The site on thioredoxin domain-containing protein 12 posed a problem of mixed chemistry. Formed mostly by loops and a short stretch of helix, it set aromatic and aliphatic side chains beside exposed backbone, with several lysines and a glutamate nearby. A binder covering such a surface has to bury the nonpolar parts while making up for the water it strips from the polar ones.

Target sequence: MAGYSSCLAVAFLSVFVQRAWTADGAGNGLGELYEWHTLEEGLQLTQKTGKPLMLIIHKSWCGACKALKPKFAGSAAALELSKHFVMVNTMDKEEPKESKYEPDGGYIPRILFIDSKGDVRPEIYNKNGNPDYKFFYHDDKTIVESMKQAKELLTAQTDRGNEL

The starting design, a helical minibinder of 77 residues: QTLKELLEEALRLMAEFIETGSDSVKQRIHATYDKMWAIANPEEKRAIWRVMNIFAPIVEETEEYFEALGGGAAANQ

Backbone model:
């Protein structure tokens, strides 16, 4: 037991800690109370549930991203609204490269809303921001306003799901 | 250290990174950007943000190039 514990326990704990770190890092600084999905999982889930998808595209070394992260992570309003969304963030190499994810450019951070058909809905943007960078948000208050709009406009309803 | 000096340093580091793919050079680019952000006023932060949006795709393309060469030159360090 003791010699067995010396080598195997350290190796096991190292693997276990690394896996827990990865799971705990799913928010990438955006907050771990949100239920984060990968983009691939999220697109399937939004189609399945009828919930819109909220996509946050950011980079680990981006100053504007780093400034936004604690504001979003600490937002009670965003957290409550997030229950109505499939929450996705992509950091660094995870960033989707298709042009639909860059409606007005590839700057970061970008926050995009996607309907249950998988279509990016660019009419939902930061209306109080710079019109040259529509999907750039400085704080959680403007994010929350867009989340409210997206919830109203993009949530599929059971009777509109057309059992026909 | 001034924003001008930091930007000049970032440009030198970008050139070195494009040539080498060195992870340590990439980390110095990141650190240099952090220093610029920390001392910048709001107007300067907008300019630095635009510069970063130019640099970040180049860093990523450079990484992909060296990874395709078989784990990159960084693995030889």
């Amino acid at each position: 037991m003791a010699g067995y514990s010396s080598c195997l326990a350290v190796a096991f704990l190292s693997v276990f800690v690394q896996r827990a770190w990865t799971a705990d890092g799913a928010g990438n600084g955006l907050g771990e109370l949100y239920e984060w999905h990968t983009l691939e999982e999220g697109l399937q889930l939004t189609q399945k549930t009828g919930k819109p998808l909220m996509l946050i595209i950011h980079k680990s070394w981006c100053g504007a991203c780093k400034a936004l992260k604690p504001k979003f992570a600490g937002s009670a309003a965003a957290l409550e609204l997030s229950k109505h969304f499939v929450m996705v963030n992509t950091m660094d190499k995870e960033e989707p490269k298709e042009s639909k994810y860059e409606p007005d450019g590839g700057y970061i951070p970008r926050i995009l809303f996607i309907d249950s058909k998988g279509d990016v809905r660019p009419e939902i943007y930061n209306k109080n921001g710079n019109p040259d960078y529509k999907f750039f948000y400085h704080d959680d208050k403007t994010i929350v306003e867009s989340m409210k709009q997206a919830k109203e406009l993009l949530t599929a309803q059971t009777d509109r799901g057309n059992e026909l | 250290q001034t924003l001008k000096e930091l930007l000049e340093e970032a440009l030198r580091l970008m050139a070195e990174f494009i040539e080498t793919g060195s992870d340590s050079v990439k980390q110095r680019i990141h650190a240099t950007y952090d220093k610029m952000w920390a001392i910048a006023n709001p107007e300067e932060k907008r300019a630095i943000w635009r510069v970063m949006n130019i640099f970040a795709p180049i860093v990523e393309e450079t990484e992909e190039y060296f990874e395709a060469l078989g784990g990159g030159a960084a693995a030889n360090q």

Every structure and every effect on binding described here came from calculation, and none was measured.

In the starting model, the binder's second helix lay against target residues Trp61 to Ala64 and Lys66. Its third helix also met target Trp61, and reached the target's Tyr107, Ile108, Tyr133 and Phe136 as well as its Lys59, Lys93 and Glu95. Each trial was made on the best design so far and compared with it.

## Trial 1: Tyr33Phe and Trp37Asn

With Tyr33Phe and Trp37Asn in the second helix, predicted affinity fell. Binder Tyr33 had rested against target Trp61, Cys62 and Gly63 and hydrogen-bonded to the Gly63 backbone, while binder Trp37 had covered target Gly63 and Ala64. Phenylalanine lacks the hydroxyl, and asparagine offers far less surface than tryptophan. Either loss could have mattered, but the variant could not be placed reliably on the target.

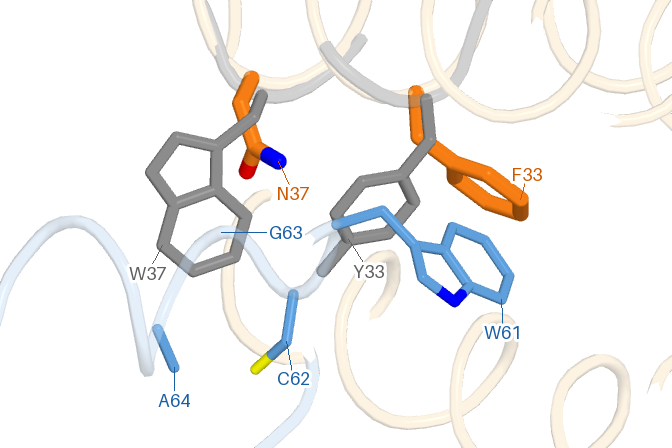
Tyr33Phe and Trp37Asn are overlaid on the earlier pose, with old side chains in gray, new ones in orange, and target Trp61, Cys62, Gly63 and Ala64 in blue. Dashes in these pictures mark polar contacts in a single prediction; a bond that most other predictions lack is treated as absent in the text.

## Trial 2: Glu63Tyr and Glu67Arg

Glu63Tyr and Glu67Arg, in the third helix, made predicted binding much weaker. Both glutamates had contacted target Lys93, Glu67 through a salt bridge. The new binding geometry was uncertain, but removing two negative charges and adding a positive one beside a lysine plausibly turned attraction into repulsion.

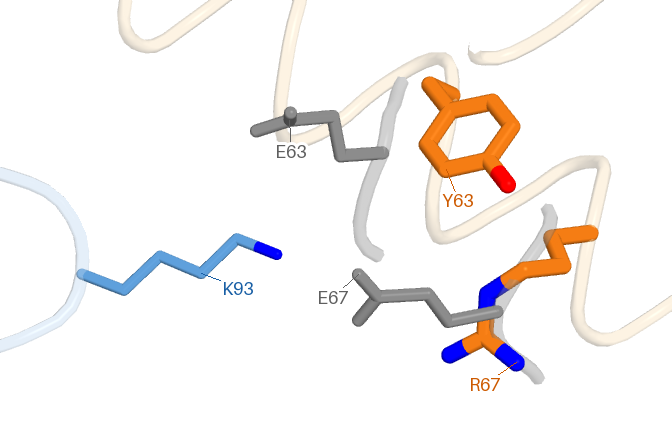
Glu63Tyr and Glu67Arg are superimposed on the earlier pose beside target Lys93.

## Trial 3: Ala56Leu and Glu67His

The calculation strongly disfavored Ala56Leu with Glu67His. Binder Ala56, in the third helix, had sat against target Lys59 and Trp61, where a leucine may not have fitted. Histidine, usually neutral, would also be a poor replacement in the salt bridge to target Lys93. No dependable complex emerged, and the two effects could not be separated.

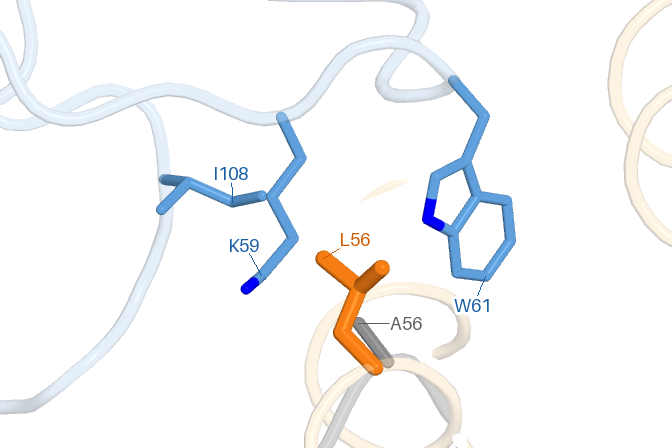
Ala56Leu is laid onto the earlier pose among target Lys59, Trp61 and Ile108.

## Trial 4: Trp49Tyr

Computed binding went down with Trp49Tyr alone. This third-helix tryptophan had nestled among target Tyr107, Ile108, Tyr133 and Phe136 and made a hydrogen bond to the Ile108 backbone. The tyrosine's placement was unresolved, but its smaller ring and differently positioned donor probably could not do both jobs at once.

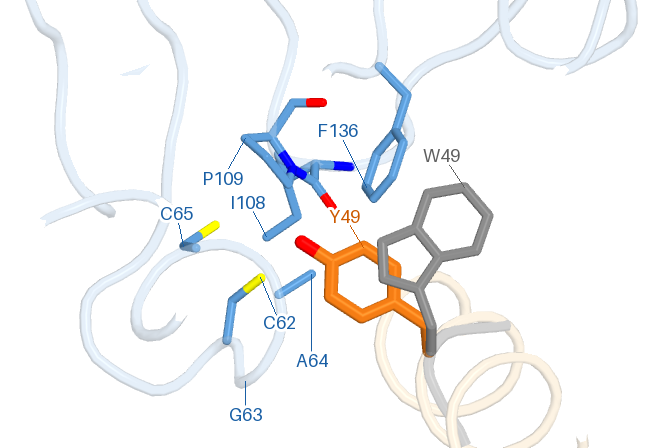
Trp49Tyr is overlaid on the earlier pose near target Cys62 to Cys65, Ile108, Pro109 and Phe136.

## Trial 5: Ala56Met

Ala56Met lowered predicted affinity. The variant gave no trustworthy pose, but here the change at position 56 stood alone. Together with the leucine result, it suggested that the space against target Lys59 and Trp61 suited a methyl group better than a long side chain, even a flexible one. The starting design remained the best so far.

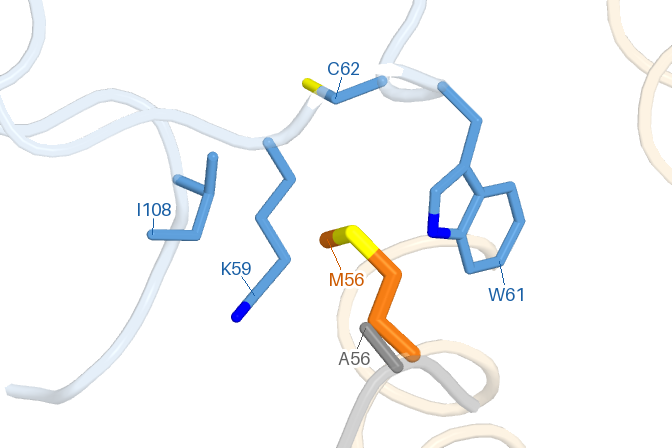
Ala56Met is shown with target Lys59, Trp61, Cys62 and Ile108.

## Trial 6: Met52Gln

Met52Gln raised predicted affinity. In the third helix, methionine had leaned on target Trp61, Cys62 and Ile108. Glutamine kept the Trp61 contact and formed hydrogen bonds to the backbone of target Trp61 and Gly63. Elsewhere, binder Tyr33 lost touch with target Cys62, and binder Ala56 with target Lys59.

Glutamine has about the reach of methionine but ends in an amide, which can both donate and accept hydrogen bonds. Satisfying the target's exposed backbone apparently outweighed the lost packing. The change was carried forward.

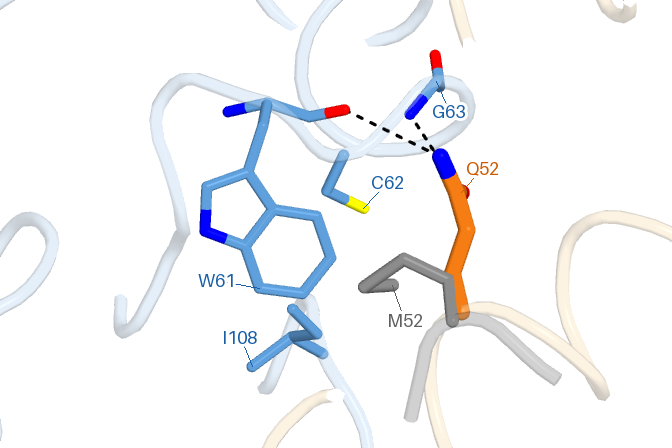
Met52Gln is shown with target Trp61, Cys62, Gly63 and Ile108.

## Trial 7: Asn53Pro

The modelled interface deteriorated sharply with Asn53Pro. The binder's asparagine had lain against target Tyr107 and hydrogen-bonded to the backbone of target Ile108. Proline has no polar side chain to make that bond, and it lacks the backbone NH that a helix needs. With no reliable structure, lost contact could not be distinguished from distortion of the third helix.

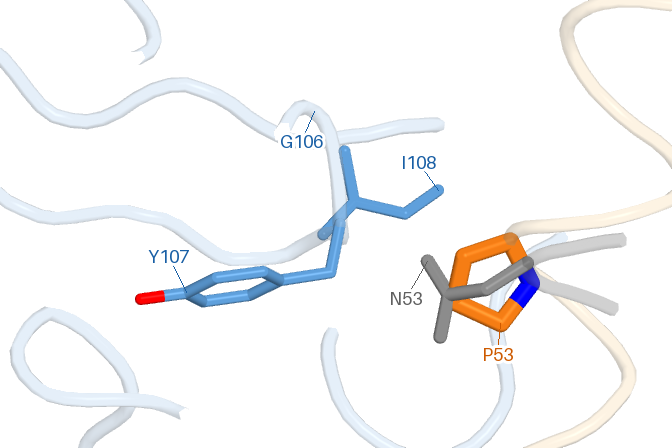
Asn53Pro is superimposed on the earlier pose beside target Gly106, Tyr107 and Ile108.

## Trial 8: Tyr33Phe and Glu67Arg

Pairing Tyr33Phe with Glu67Arg left predicted binding far weaker. In the best design so far, binder Tyr33 packed only against target Trp61, which phenylalanine could in principle also do, while binder Glu67 still paired with target Lys93. The charge reversal was therefore the likelier cause, although neither change was tried alone and the pose was uncertain.

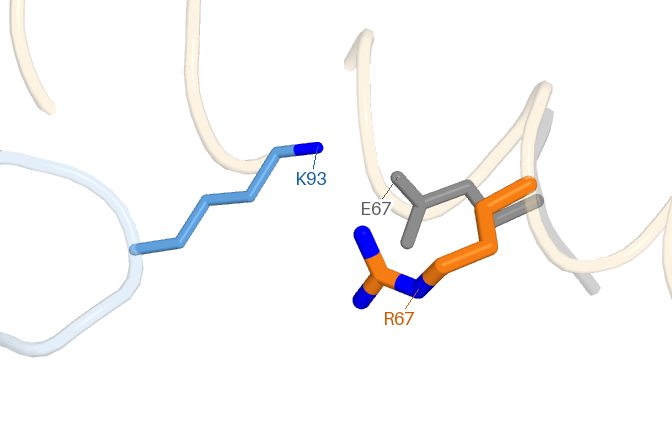
Glu67Arg is shown with target Lys93.

## Trial 9: Gln52Trp and Asn53Val

Computed binding dropped steeply with Gln52Trp and Asn53Val. The binder's two amides had bonded to target backbone, Gln52 at Trp61 and Gly63, and Asn53 at Ile108. Tryptophan is much bulkier than glutamine, and valine's side chain cannot hydrogen-bond and sits poorly in helices. Crowding and lost bonds were both plausible, though no convincing complex was available to show either.

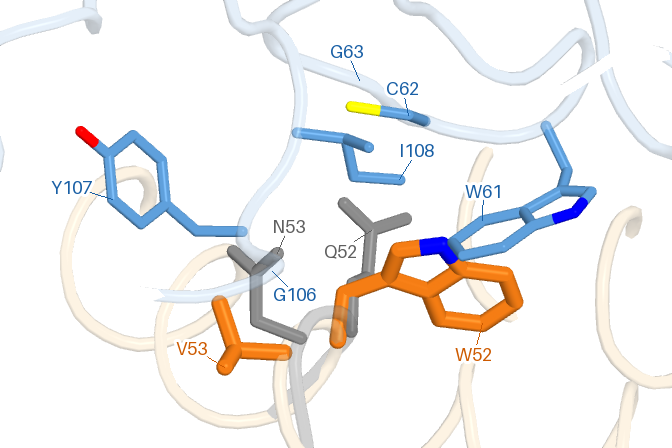
Gln52Trp and Asn53Val are laid onto the earlier pose with target Trp61 to Gly63 and Gly106 to Ile108.

## Trial 10: Gln52Phe and Asn53Val

Gln52Phe with Asn53Val was heavily disfavored by the calculation. A smaller ring at binder position 52 also yielded no settled pose, and two nonpolar side chains would presumably leave the target backbone without partners. Because this trial and the previous one shared Asn53Val, neither showed what an aromatic residue at 52 would do alone.

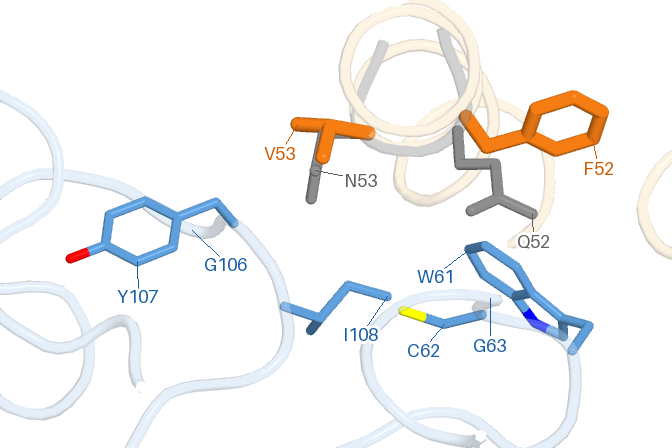
Gln52Phe and Asn53Val are overlaid on the earlier pose with target Trp61 to Gly63 and Gly106 to Ile108.

## Trial 11: Glu67Asp

Predicted affinity was essentially unchanged by Glu67Asp. Shorter by one methylene, aspartate only grazed target Lys93 and lost the salt bridge, while binder Arg50 gained a hydrogen bond to target Tyr133. Either the new bond compensated, or the bridge mattered little as long as the charge stayed negative. Glu67 was retained.

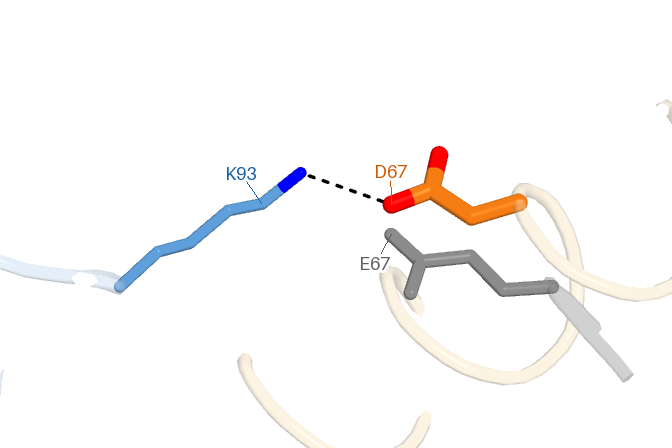
Glu67Asp is shown with target Lys93.

## Trial 12: Asp34His and Gln52Arg

Asp34His and Gln52Arg together caused a large fall in predicted affinity. Binder Asp34, in the second helix, had formed a salt bridge with target Lys66, which histidine could not reproduce. Arginine replaced the neutral amide beside target Trp61 and Gly63 with a longer, charged group. Both changes made the binder more positive toward a lysine-rich site, a possible cause that the poorly defined complex could not confirm.

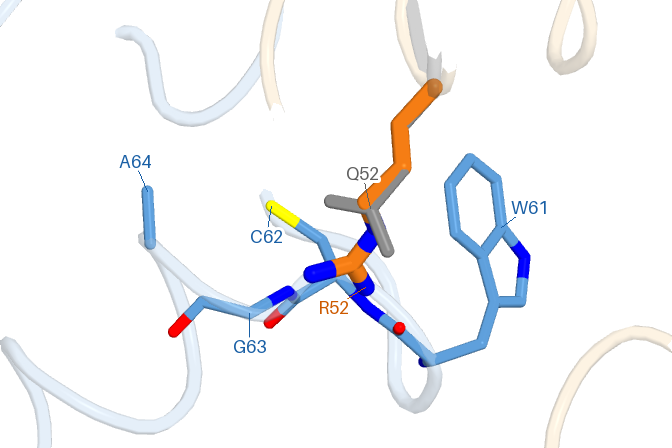
Gln52Arg is superimposed on the earlier pose beside target Trp61, Cys62, Gly63 and Ala64.

## Trial 13: Tyr33Trp and Glu60Asp

With Tyr33Trp and Glu60Asp, predicted binding was much stronger. Binder Tyr33 had packed against target Trp61, whereas the new tryptophan merely brushed it. In the third helix, Glu60 had formed salt bridges with target Lys59 and Lys97. Aspartate kept the one to Lys59 and remained near the like charge of target Glu95. Binder Gln52 also lost its hydrogen bond to the backbone of target Trp61.

These contacts did not explain the gain. Aspartate has less flexibility to lose on binding, and tryptophan might have altered packing within the binder, but both ideas were conjecture. The changes were carried forward together, with neither credited alone.

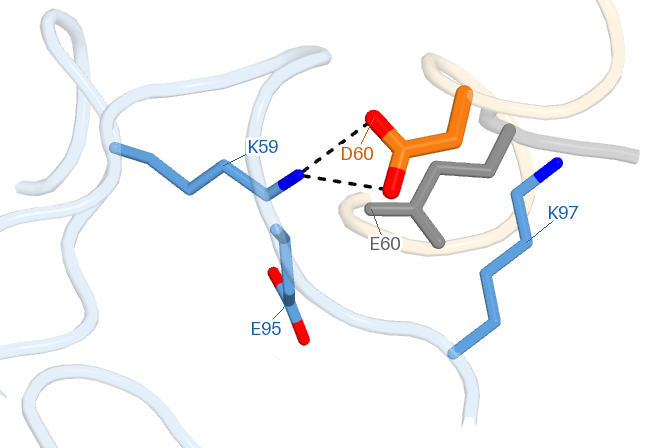
Glu60Asp is shown with target Lys59, Glu95 and Lys97.

## Trial 14: Val51Leu and Phe55Tyr

The modelled interface improved with Val51Leu and Phe55Tyr in the third helix. Binder position 51 made no lasting contact with the target before or after. At position 55, phenylalanine had only skimmed target Trp61, and tyrosine settled against it. That fuller aromatic contact may have helped, as may leucine's greater preference for helices. Both changes were kept.

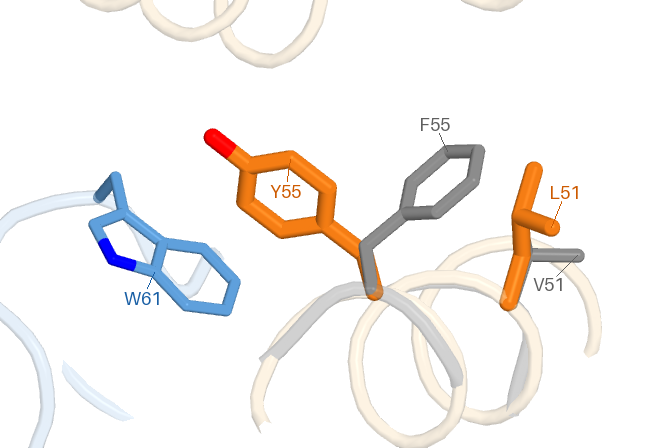
Val51Leu and Phe55Tyr are shown with target Trp61.

## Trial 15: Asp60Leu and Glu63Arg

Asp60Leu with Glu63Arg sent computed binding far down. In the best design so far, binder Asp60 paired with both Lys59 and Lys97 of the target, and binder Glu63 lightly touched target Lys93. Leucine would relieve repulsion from target Glu95 but forfeit the salt bridges, while arginine would bring positive charge toward Lys93. The variant could not be positioned with confidence, so the charge mismatch remained an inference.

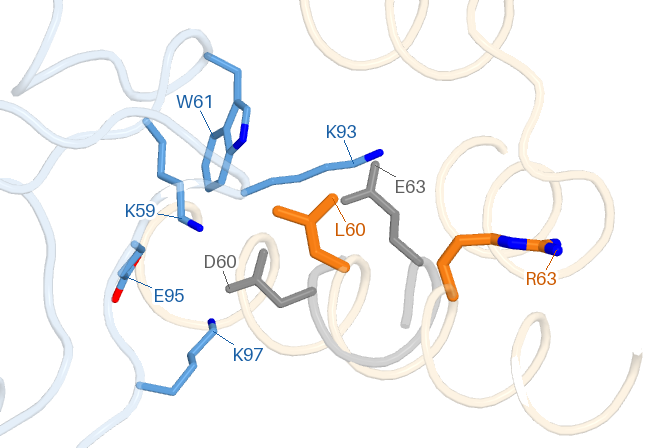
Asp60Leu and Glu63Arg are laid onto the earlier pose with target Lys59, Trp61, Lys93, Glu95 and Lys97.

## Trial 16: His30Phe and Glu63Lys

Predicted binding was weaker with His30Phe and Glu63Lys. In the second helix, phenylalanine lay against target Trp61 as histidine had, while the new lysine found no steady partner. Binder Trp33 and Val59 gained packing against target Trp61, and binder Asp60 against target Lys59. However, binder Tyr55 lost its contact with Trp61, and binder Glu67 its salt bridge with target Lys93. The added positive charge may have disturbed that bridge, though its effect was not isolated. Neither change was kept.

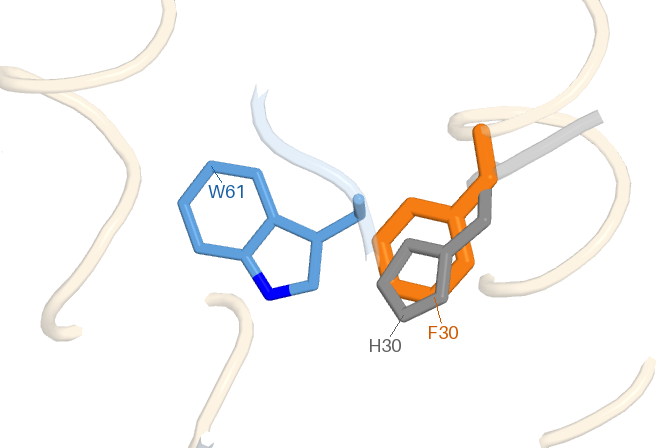
His30Phe is shown with target Trp61.

## What the predictions favored

The best design overall came from trial 14 and carried Tyr33Trp, Val51Leu, Met52Gln, Phe55Tyr and Glu60Asp. Its predicted binding was far stronger than that of the start, and its interface was modelled with confidence.

Final sequence: QTLKELLEEALRLMAEFIETGSDSVKQRIHATWDKMWAIANPEEKRAIWRLQNIYAPIVDETEEYFEALGGGAAANQ

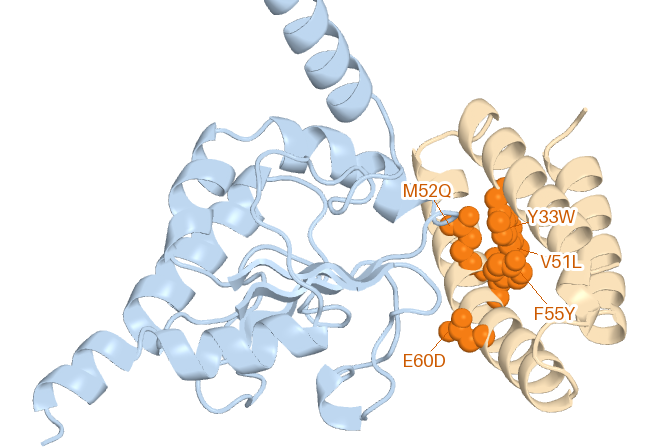
The whole final complex is shown with the target in pale blue, the binder in pale orange, and side chains that differ from the start as orange spheres.

The predictions favored a binder that combined packing with hydrogen bonds to the target's backbone. Binder Gln52 supplied an amide to target Gly63, and binder Asn53 and Trp49 bonded to target Ile108, with the large ring of Trp49 also meeting target Tyr107, Tyr133 and Phe136. Binder His30, Gln52, Tyr55 and a small Ala56 surrounded target Trp61, while binder Trp37 covered target Gly63 and Ala64. The binder's Trp33 and Leu51 arrived in favored pairs but had no clear interface role.

Facing the target's lysines, the favored designs kept acidic side chains: Asp34 for Lys66, Asp60 for Lys59 and Lys97, and Glu67 for Lys93, where aspartate did about as well. Single changes argued against a smaller ring at binder position 49, proline at 53 and a long side chain at 56. Paired changes argued, less directly, against replacing the amides at 52 and 53 with hydrophobic groups, shrinking Trp37, removing the acids, or adding positive charge at 52, 63 or 67.